# Reshaping a nanobody against a PKD domain-containing protein

The starting design was a 122-residue nanobody, modelled with all three CDRs and part of its framework against a PKD domain-containing protein from Candidatus Kuenenbacteria bacterium RIFCSPHIGHO2_12_FULL_42_14. All structures and binding effects here were computed rather than measured.

Target sequence: MSDKVKFLEKPYLRLRKAEVKGNSVTIGIEKYVLYDFPLGSGKKADEDREALLHLVKDNFAILIDYWAVDWDYDGLTFKSQWQDLRGLGRKTKIVTTEKEHIYEKVGKHTIAVRVVDIFGNDATATMEVKI

Starting nanobody: QVQLQESGGGLVQAGGSLRLSCAASGTPIIVHAVGWYRQAPGKERELVAGIDINGNTKYADSVKGRFTISRDNAKNTVYLQMNSLKPEDTAVYYCAVLASPRGFDPNDAIYWGQGTQVTVSS

The predicted pose of the binder on its target:
Amino acid sequence: MSDKVKFLEKPYLRLRKAEVKGNSVTIGIEKYVLYDFPLGSGKKADEDREALLHLVKDNFAILIDYWAVDWDYDGLTFKSQWQDLRGLGRKTKIVTTEKEHIYEKVGKHTIAVRVVDIFGNDATATMEVKI
Amino acid sequence: QVQLQESGGGLVQAGGSLRLSCAASGTPIIVHAVGWYRQAPGKERELVAGIDINGNTKYADSVKGRFTISRDNAKNTVYLQMNSLKPEDTAVYYCAVLASPRGFDPNDAIYWGQGTQVTVSS
Repeated sequence: MSDKVKFLEKPYLRLRKAEVKGNSVTIGIEKYVLYDFPLGSGKKADEDREALLHLVKDNFAILIDYWAVDWDYDGLTFKSQWQDLRGLGRKTKIVTTEKEHIYEKVGKHTIAVRVVDIFGNDATATMEVKI
Repeated sequence: QVQLQESGGGLVQAGGSLRLSCAASGTPIIVHAVGWYRQAPGKERELVAGIDINGNTKYADSVKGRFTISRDNAKNTVYLQMNSLKPEDTAVYYCAVLASPRGFDPNDAIYWGQGTQVTVSS
């Protein structure tokens, strides 16, 4: 069997169940899994990979460069309406993993969340909420 | 609490070598771009050398071929090997940890060391 051109598995992104209170919705990132850390090969790279895996098991948010939300995703074009990035003069160096939003219109809204990790991979997930 | 501890500076004759070290504690450097910057009297702080999380490096034109940045993530330490030193390399050298995994803009630095003096005599 001939070897294939290499594949990197896509990151896995899962959102928390939305918390709806009146017209307020709180969403969050439940899980972000990156199956391959592009750190190269060799003994040093293997040590780095294991060290990073340990840090990620403690807090997966360490992998996130930034994430953004489209509170009324139309299914076609992602429009970043809010975002959080590492190091924006905050006390913490890690992004937050949840965000509250207040809708003015009742009805169904589709929320899209986009995550970009420190290696430049991205992942998007959507969810529906009813206000 | 995060600290960056620089070492290896000092006085050296032109043509000589120094190796700077920056030991970080309180933050894992493996998820950050890191770099060495310098500031001579009357001048703005400038990037000397940076290394990103992928191992890609960037050097100021004035030091290319003479300086080498490296990192040891297991020791949480960044190094700058400085060879063929010239009097114009005289400056205070600062280690920094950047918020960005790949960028070296000093305005994105989240931690700075206190600096170590390098003086190159003719």

Residues are numbered sequentially along each chain, not by an antibody scheme. In CDR1, Pro28 lay against the target's Leu55, and Ile30 against its Asp48 and Leu52, all helical residues. Val31 nestled against target Ile62 and Ile118, and both its backbone and His32 hydrogen-bonded to target Arg86. CDR2's Ile53 covered the target loop residues Ile118 and Phe119.

In CDR3, Pro101 rested on target Asp65 and Ile118, Arg102 hydrogen-bonded to the Ile118 backbone, and Ile110 and Tyr111 leaned on target Lys93. From the framework, Asp72 formed a salt bridge with target Lys44, and Asn73 a hydrogen bond with target Asp48. Each design below was compared with its parent, the best design up to that point.

## 1. His32Tyr + Arg102Tyr

His32Tyr in CDR1 and Arg102Tyr in CDR3 were together predicted to impair binding. The original side chains had hydrogen-bonded to target Arg86 and the Ile118 backbone, respectively, whereas the variant could not be placed reliably. Tyrosine may reproduce neither bond's geometry, but the two swaps could not be judged separately.

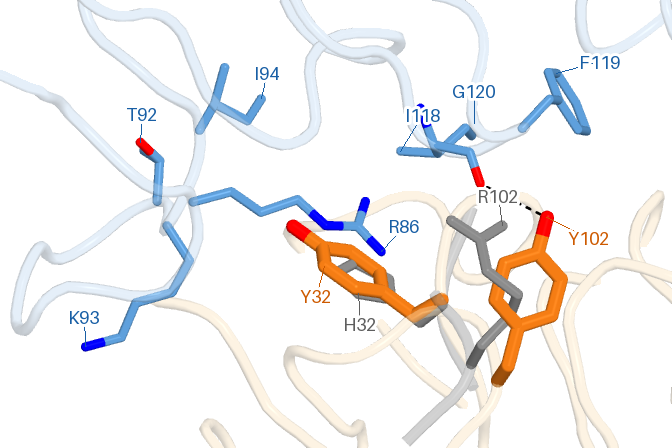
His32Tyr and Arg102Tyr near target Arg86, Lys93, Ile118 and Phe119, with old side chains gray, new ones orange and target residues blue. In every panel, a dashed line is a polar contact in that particular model; the text follows the consensus of the predictions, so the two can differ.

## 2. Thr27Trp

Predicted binding improved with Thr27Trp in CDR1. Threonine had made no consistent contact, while tryptophan reached target Ile62 and Lys93. Its broad ring probably buried nonpolar surface on the isoleucine and along the lysine's hydrocarbon stem. This design became the parent.

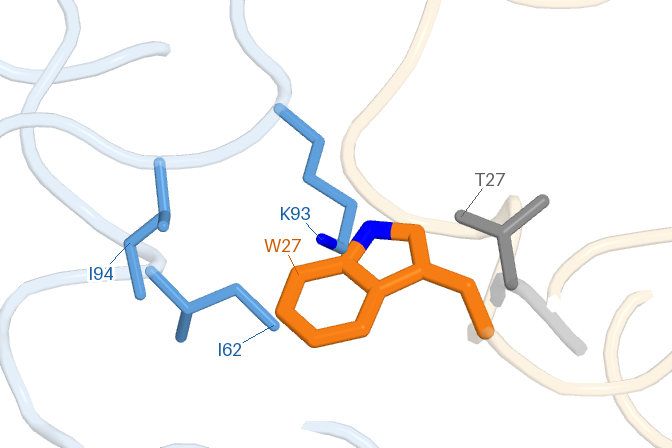
Thr27Trp with target Ile62, Lys93 and Ile94.

## 3. Asn107Asp

Asn107Asp in CDR3 left predicted binding essentially unchanged. Both residues hydrogen-bonded to target Lys91 through their backbone, which may be why a similarly sized side chain with a negative charge made little difference. The parent was kept.

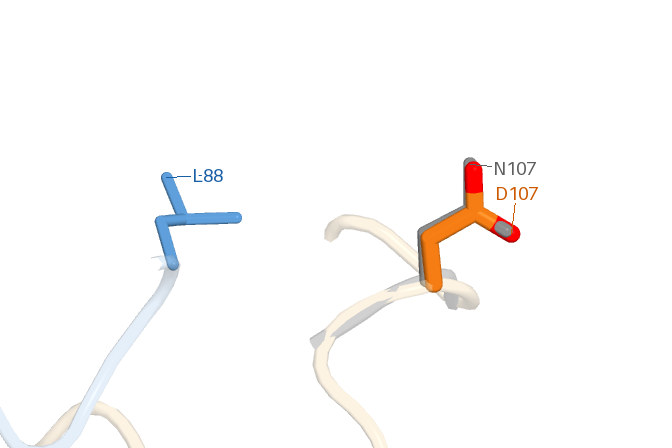
Asn107Asp beside target Leu88.

## 4. Ala99Val + Asn107Glu

Pairing Ala99Val with Asn107Glu in CDR3 was predicted to impair binding. Alanine had touched target Arg86 and Lys91; valine touched Arg86 and Gly87 and made a backbone hydrogen bond to Arg86. Glu107 lost the bond to Lys91 and found no steady replacement.

Elsewhere, the binder's Asp72 parted from target Lys44, and its Ile110 from target Lys93. These scattered losses suggest a shifted fit, though neither swap could be singled out.

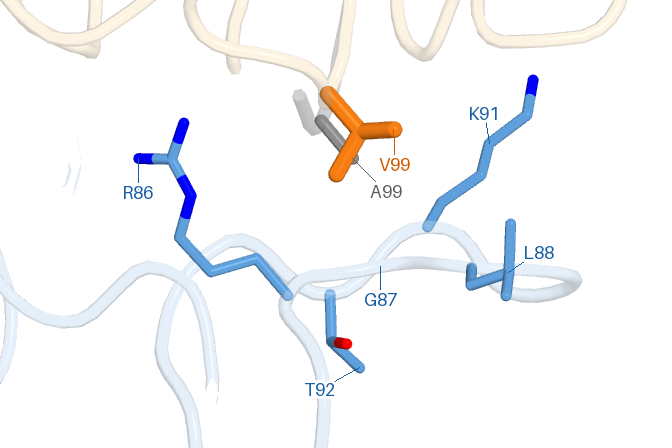
Ala99Val against target Arg86, Gly87, Leu88, Lys91 and Thr92.

## 5. Ile30Tyr + Ala99Ser

Ile30Tyr in CDR1 with Ala99Ser in CDR3 was predicted to impair binding severely. Ile30 had fitted against target Asp48 and Leu52, and Ala99 against Arg86 and Lys91, but the variant had no dependable docking position. Tyrosine may have crowded the helix, or serine may have put a hydroxyl where a methyl fitted better.

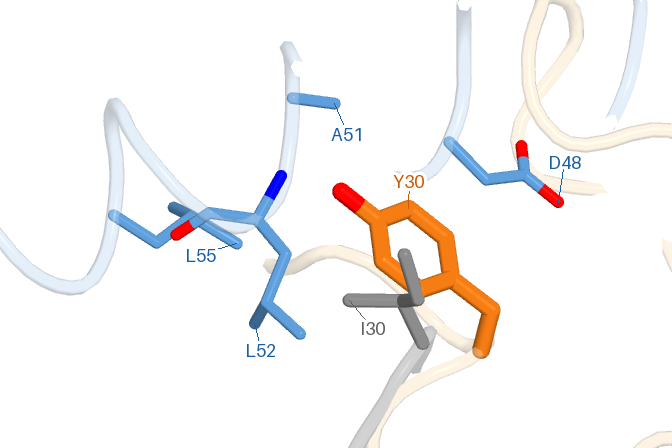
Ile30Tyr, laid onto the earlier design's pose, with target Asp48, Ala51, Leu52 and Leu55.

## 6. Pro28Ile

On its own, Pro28Ile in CDR1 greatly impaired predicted binding. Proline had sat against target Leu55, and with isoleucine the modelled complex became uncertain. Since both are nonpolar, the loss probably reflected proline's compact shape or the restraint its ring puts on the loop.

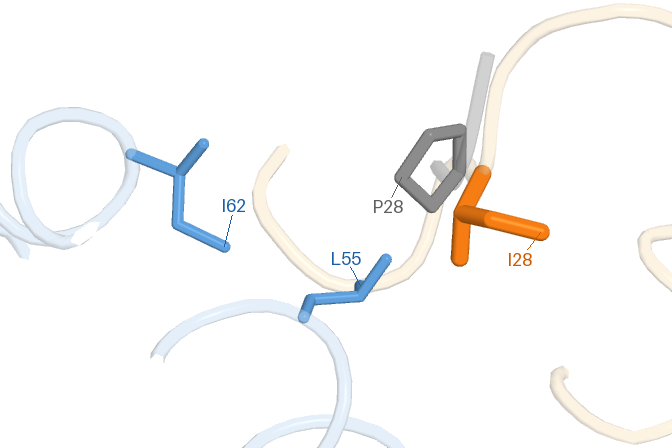
Pro28Ile near target Leu55 and Ile62.

## 7. His32Gln

The CDR1 swap His32Gln was predicted to impair binding. In the parent, histidine hydrogen-bonded to target Arg86 and rested on Lys93. Glutamine only grazed Arg86, and the binder's Ile110 also lost hold of Lys93. A flexible amide apparently substituted poorly for the compact ring between these basic residues.

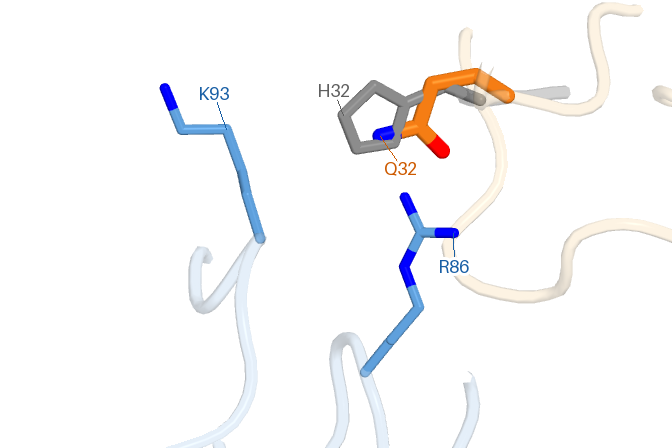
His32Gln with target Arg86 and Lys93.

## 8. Asp108Glu

Asp108Glu in CDR3 made no appreciable difference to predicted binding. Aspartate had lain against target Gly87, while glutamate just brushed Gly87 and Leu88. The site seemed to tolerate a longer acid without gaining from it, and the swap was not retained.

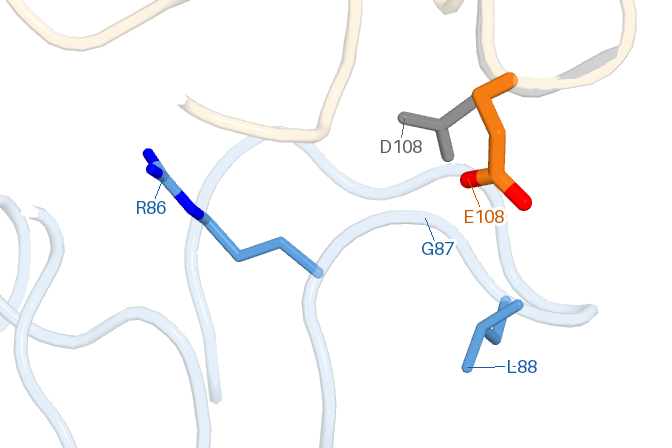
Asp108Glu alongside target Arg86, Gly87 and Leu88.

## 9. Val31Gln

With Val31Gln in CDR1, predicted binding was sharply impaired. Valine had contacted target Ile62 and Ile118 while its backbone bonded to Arg86; the variant yielded no trustworthy arrangement. A longer, polar side chain was probably ill suited to this hydrophobic spot, where its amide would struggle to find partners.

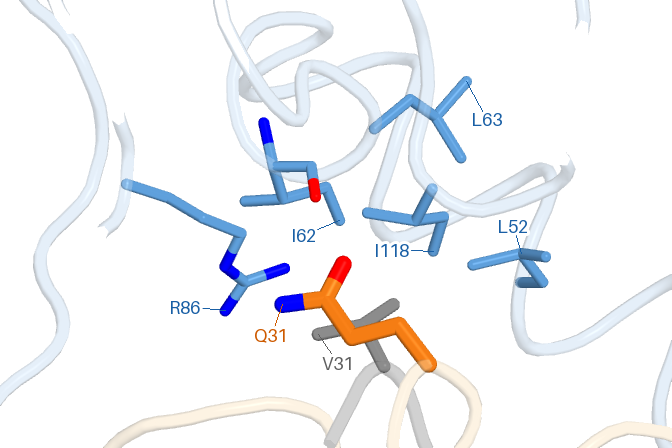
Val31Gln among target Leu52, Ile62, Leu63, Arg86 and Ile118.

## 10. Gly55Arg

Gly55Arg in CDR2 was predicted to improve binding. Glycine had had no steady partner, but arginine formed a salt bridge with target Asp48 and lay against Lys44, despite their shared positive charge. The binder's Asn54 also gained a hydrogen bond to the backbone of target Pro38.

In exchange, binder Asp72 lost its salt bridge to Lys44, and Asn73 no longer nestled against Asp48. The new interactions evidently outweighed these costs, and this design became the parent.

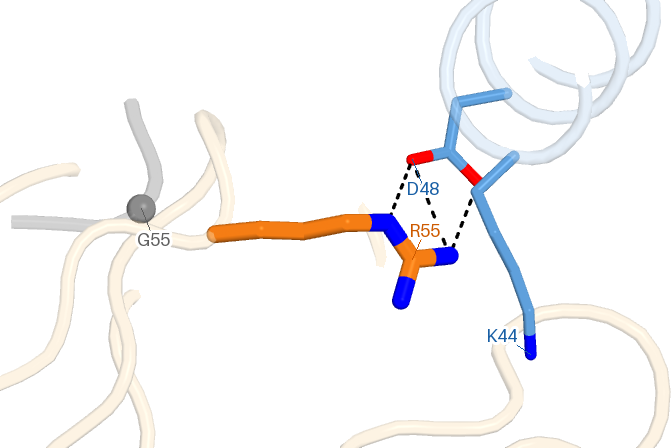
Gly55Arg with target Lys44 and Asp48.

## 11. Ser100Asn

Ser100Asn in CDR3 was about neutral for predicted binding. Serine had only skimmed target Arg86, and asparagine made no lasting contact, although binder Ile110 picked up target Gly87. This side chain seemed to contribute little either way, and the parent stood.

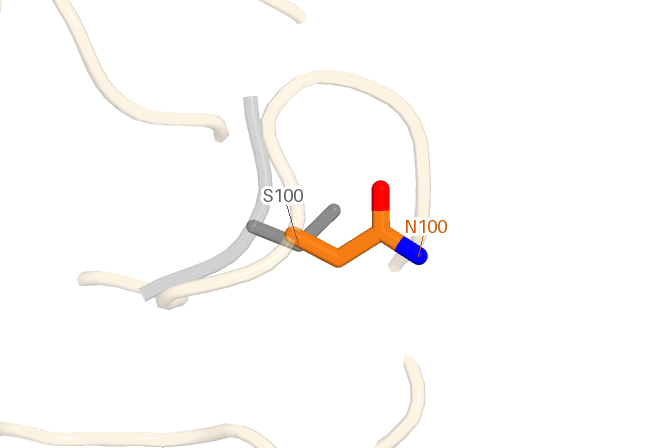
Ser100Asn, with no target residue close enough to be drawn.

## 12. His32Lys

His32Lys in CDR1 was predicted to impair binding heavily. Histidine touched target Arg86 and Lys93 only lightly in this parent. Lysine brought a positive charge close to Arg86, and the binder's Val31 lost its backbone hydrogen bond to that residue. Repulsion likely added to the cost of removing the ring, already seen with glutamine.

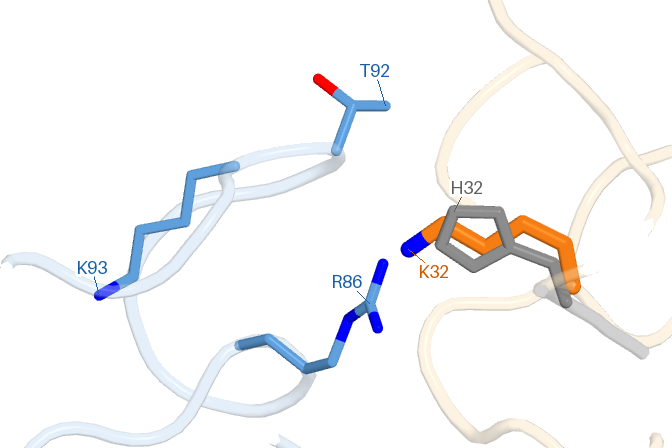
His32Lys near target Arg86, Thr92 and Lys93.

## 13. Ala99Pro

Predicted binding stayed about level with Ala99Pro in CDR3. Proline preserved alanine's contact and backbone hydrogen bond with target Arg86 and also reached Gly87, while binder Arg102 came away from target Phe119. The gain and loss may have cancelled, and alanine was kept.

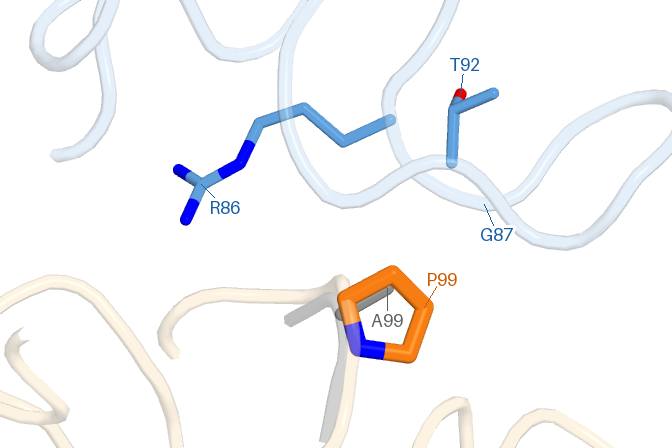
Ala99Pro against target Arg86, Gly87 and Thr92.

## 14. Ile53Val + Tyr111Thr

Together, Ile53Val in CDR2 and Tyr111Thr in CDR3 were predicted to improve binding. Valine still covered target Ile118 and Phe119, whereas threonine gave up tyrosine's contact with Lys93. The binder's Asn54 traded its bond to target Pro38 for contact with Phe119, its Asn73 settled back against Asp48, and its Ala99 met Lys91.

The smaller side chains may have allowed closer seating, but neither was tested alone. Both were carried into the new parent.

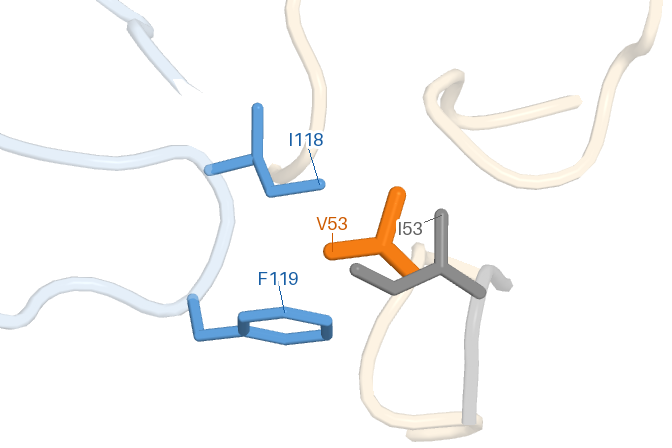
Ile53Val with target Ile118 and Phe119.

## 15. Val53Phe

Val53Phe in CDR2 strongly impaired predicted binding. Like valine, phenylalanine contacted target Ile118 and Phe119, but the binder's Asn54 and Arg102 both lost Phe119, and its Asn73 loosened from Asp48. The larger ring probably propped the surfaces apart where isoleucine and valine had fitted.

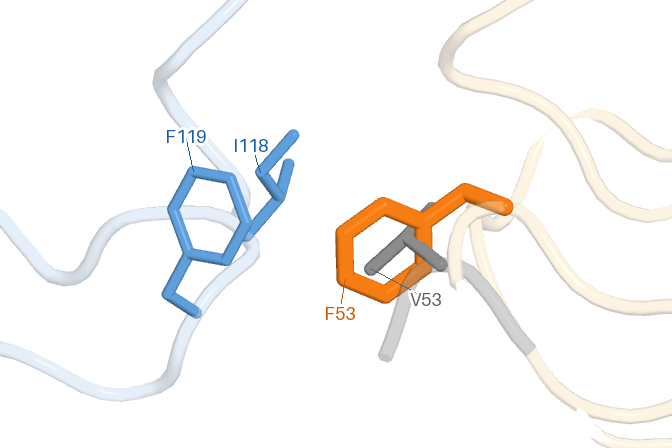
Val53Phe against target Ile118 and Phe119.

## The final design

The best design overall was design 14, carrying Thr27Trp + Ile53Val + Gly55Arg + Tyr111Thr. It was predicted to bind far better than the start, with a confidently modelled interface.

Final nanobody: QVQLQESGGGLVQAGGSLRLSCAASGWPIIVHAVGWYRQAPGKERELVAGIDVNRNTKYADSVKGRFTISRDNAKNTVYLQMNSLKPEDTAVYYCAVLASPRGFDPNDAITWGQGTQVTVSS

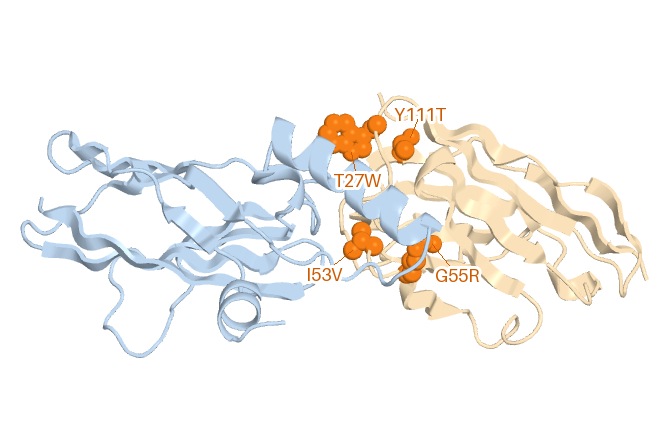
The whole final complex, with the target pale blue, the binder pale orange and side chains that differ from the start as orange spheres.

## What this target wants

The predictions favor close-fitting nonpolar side chains over the target's Leu55, Ile62, Ile118 and Phe119. In the binder, that meant proline at 28, valine at 31 and a modest aliphatic residue at 53, supported by Ile30 and Pro101. A large aromatic paid off at 27, where tryptophan finally spanned target Ile62, Lys93 and Ile94.

Around this core, the models favor Arg55 and Asn73 facing target Asp48, and histidine at 32 beside target Arg86 and Lys93. Binder Arg102 finished with a salt bridge to target Asp65 and a hydrogen bond to the Ile118 backbone, though its contribution was never isolated. The backbones of binder residues 31, 99 and 107 held the target loop at Arg86 and Lys91, while conservative swaps at 100, 107 and 108 mattered little.

The predictions argue against replacing Pro28 with isoleucine, putting a long polar residue at 31 or adding aromatic bulk at 53. They also disfavor glutamine at 32 and, more strongly, lysine there, next to the target's Arg86.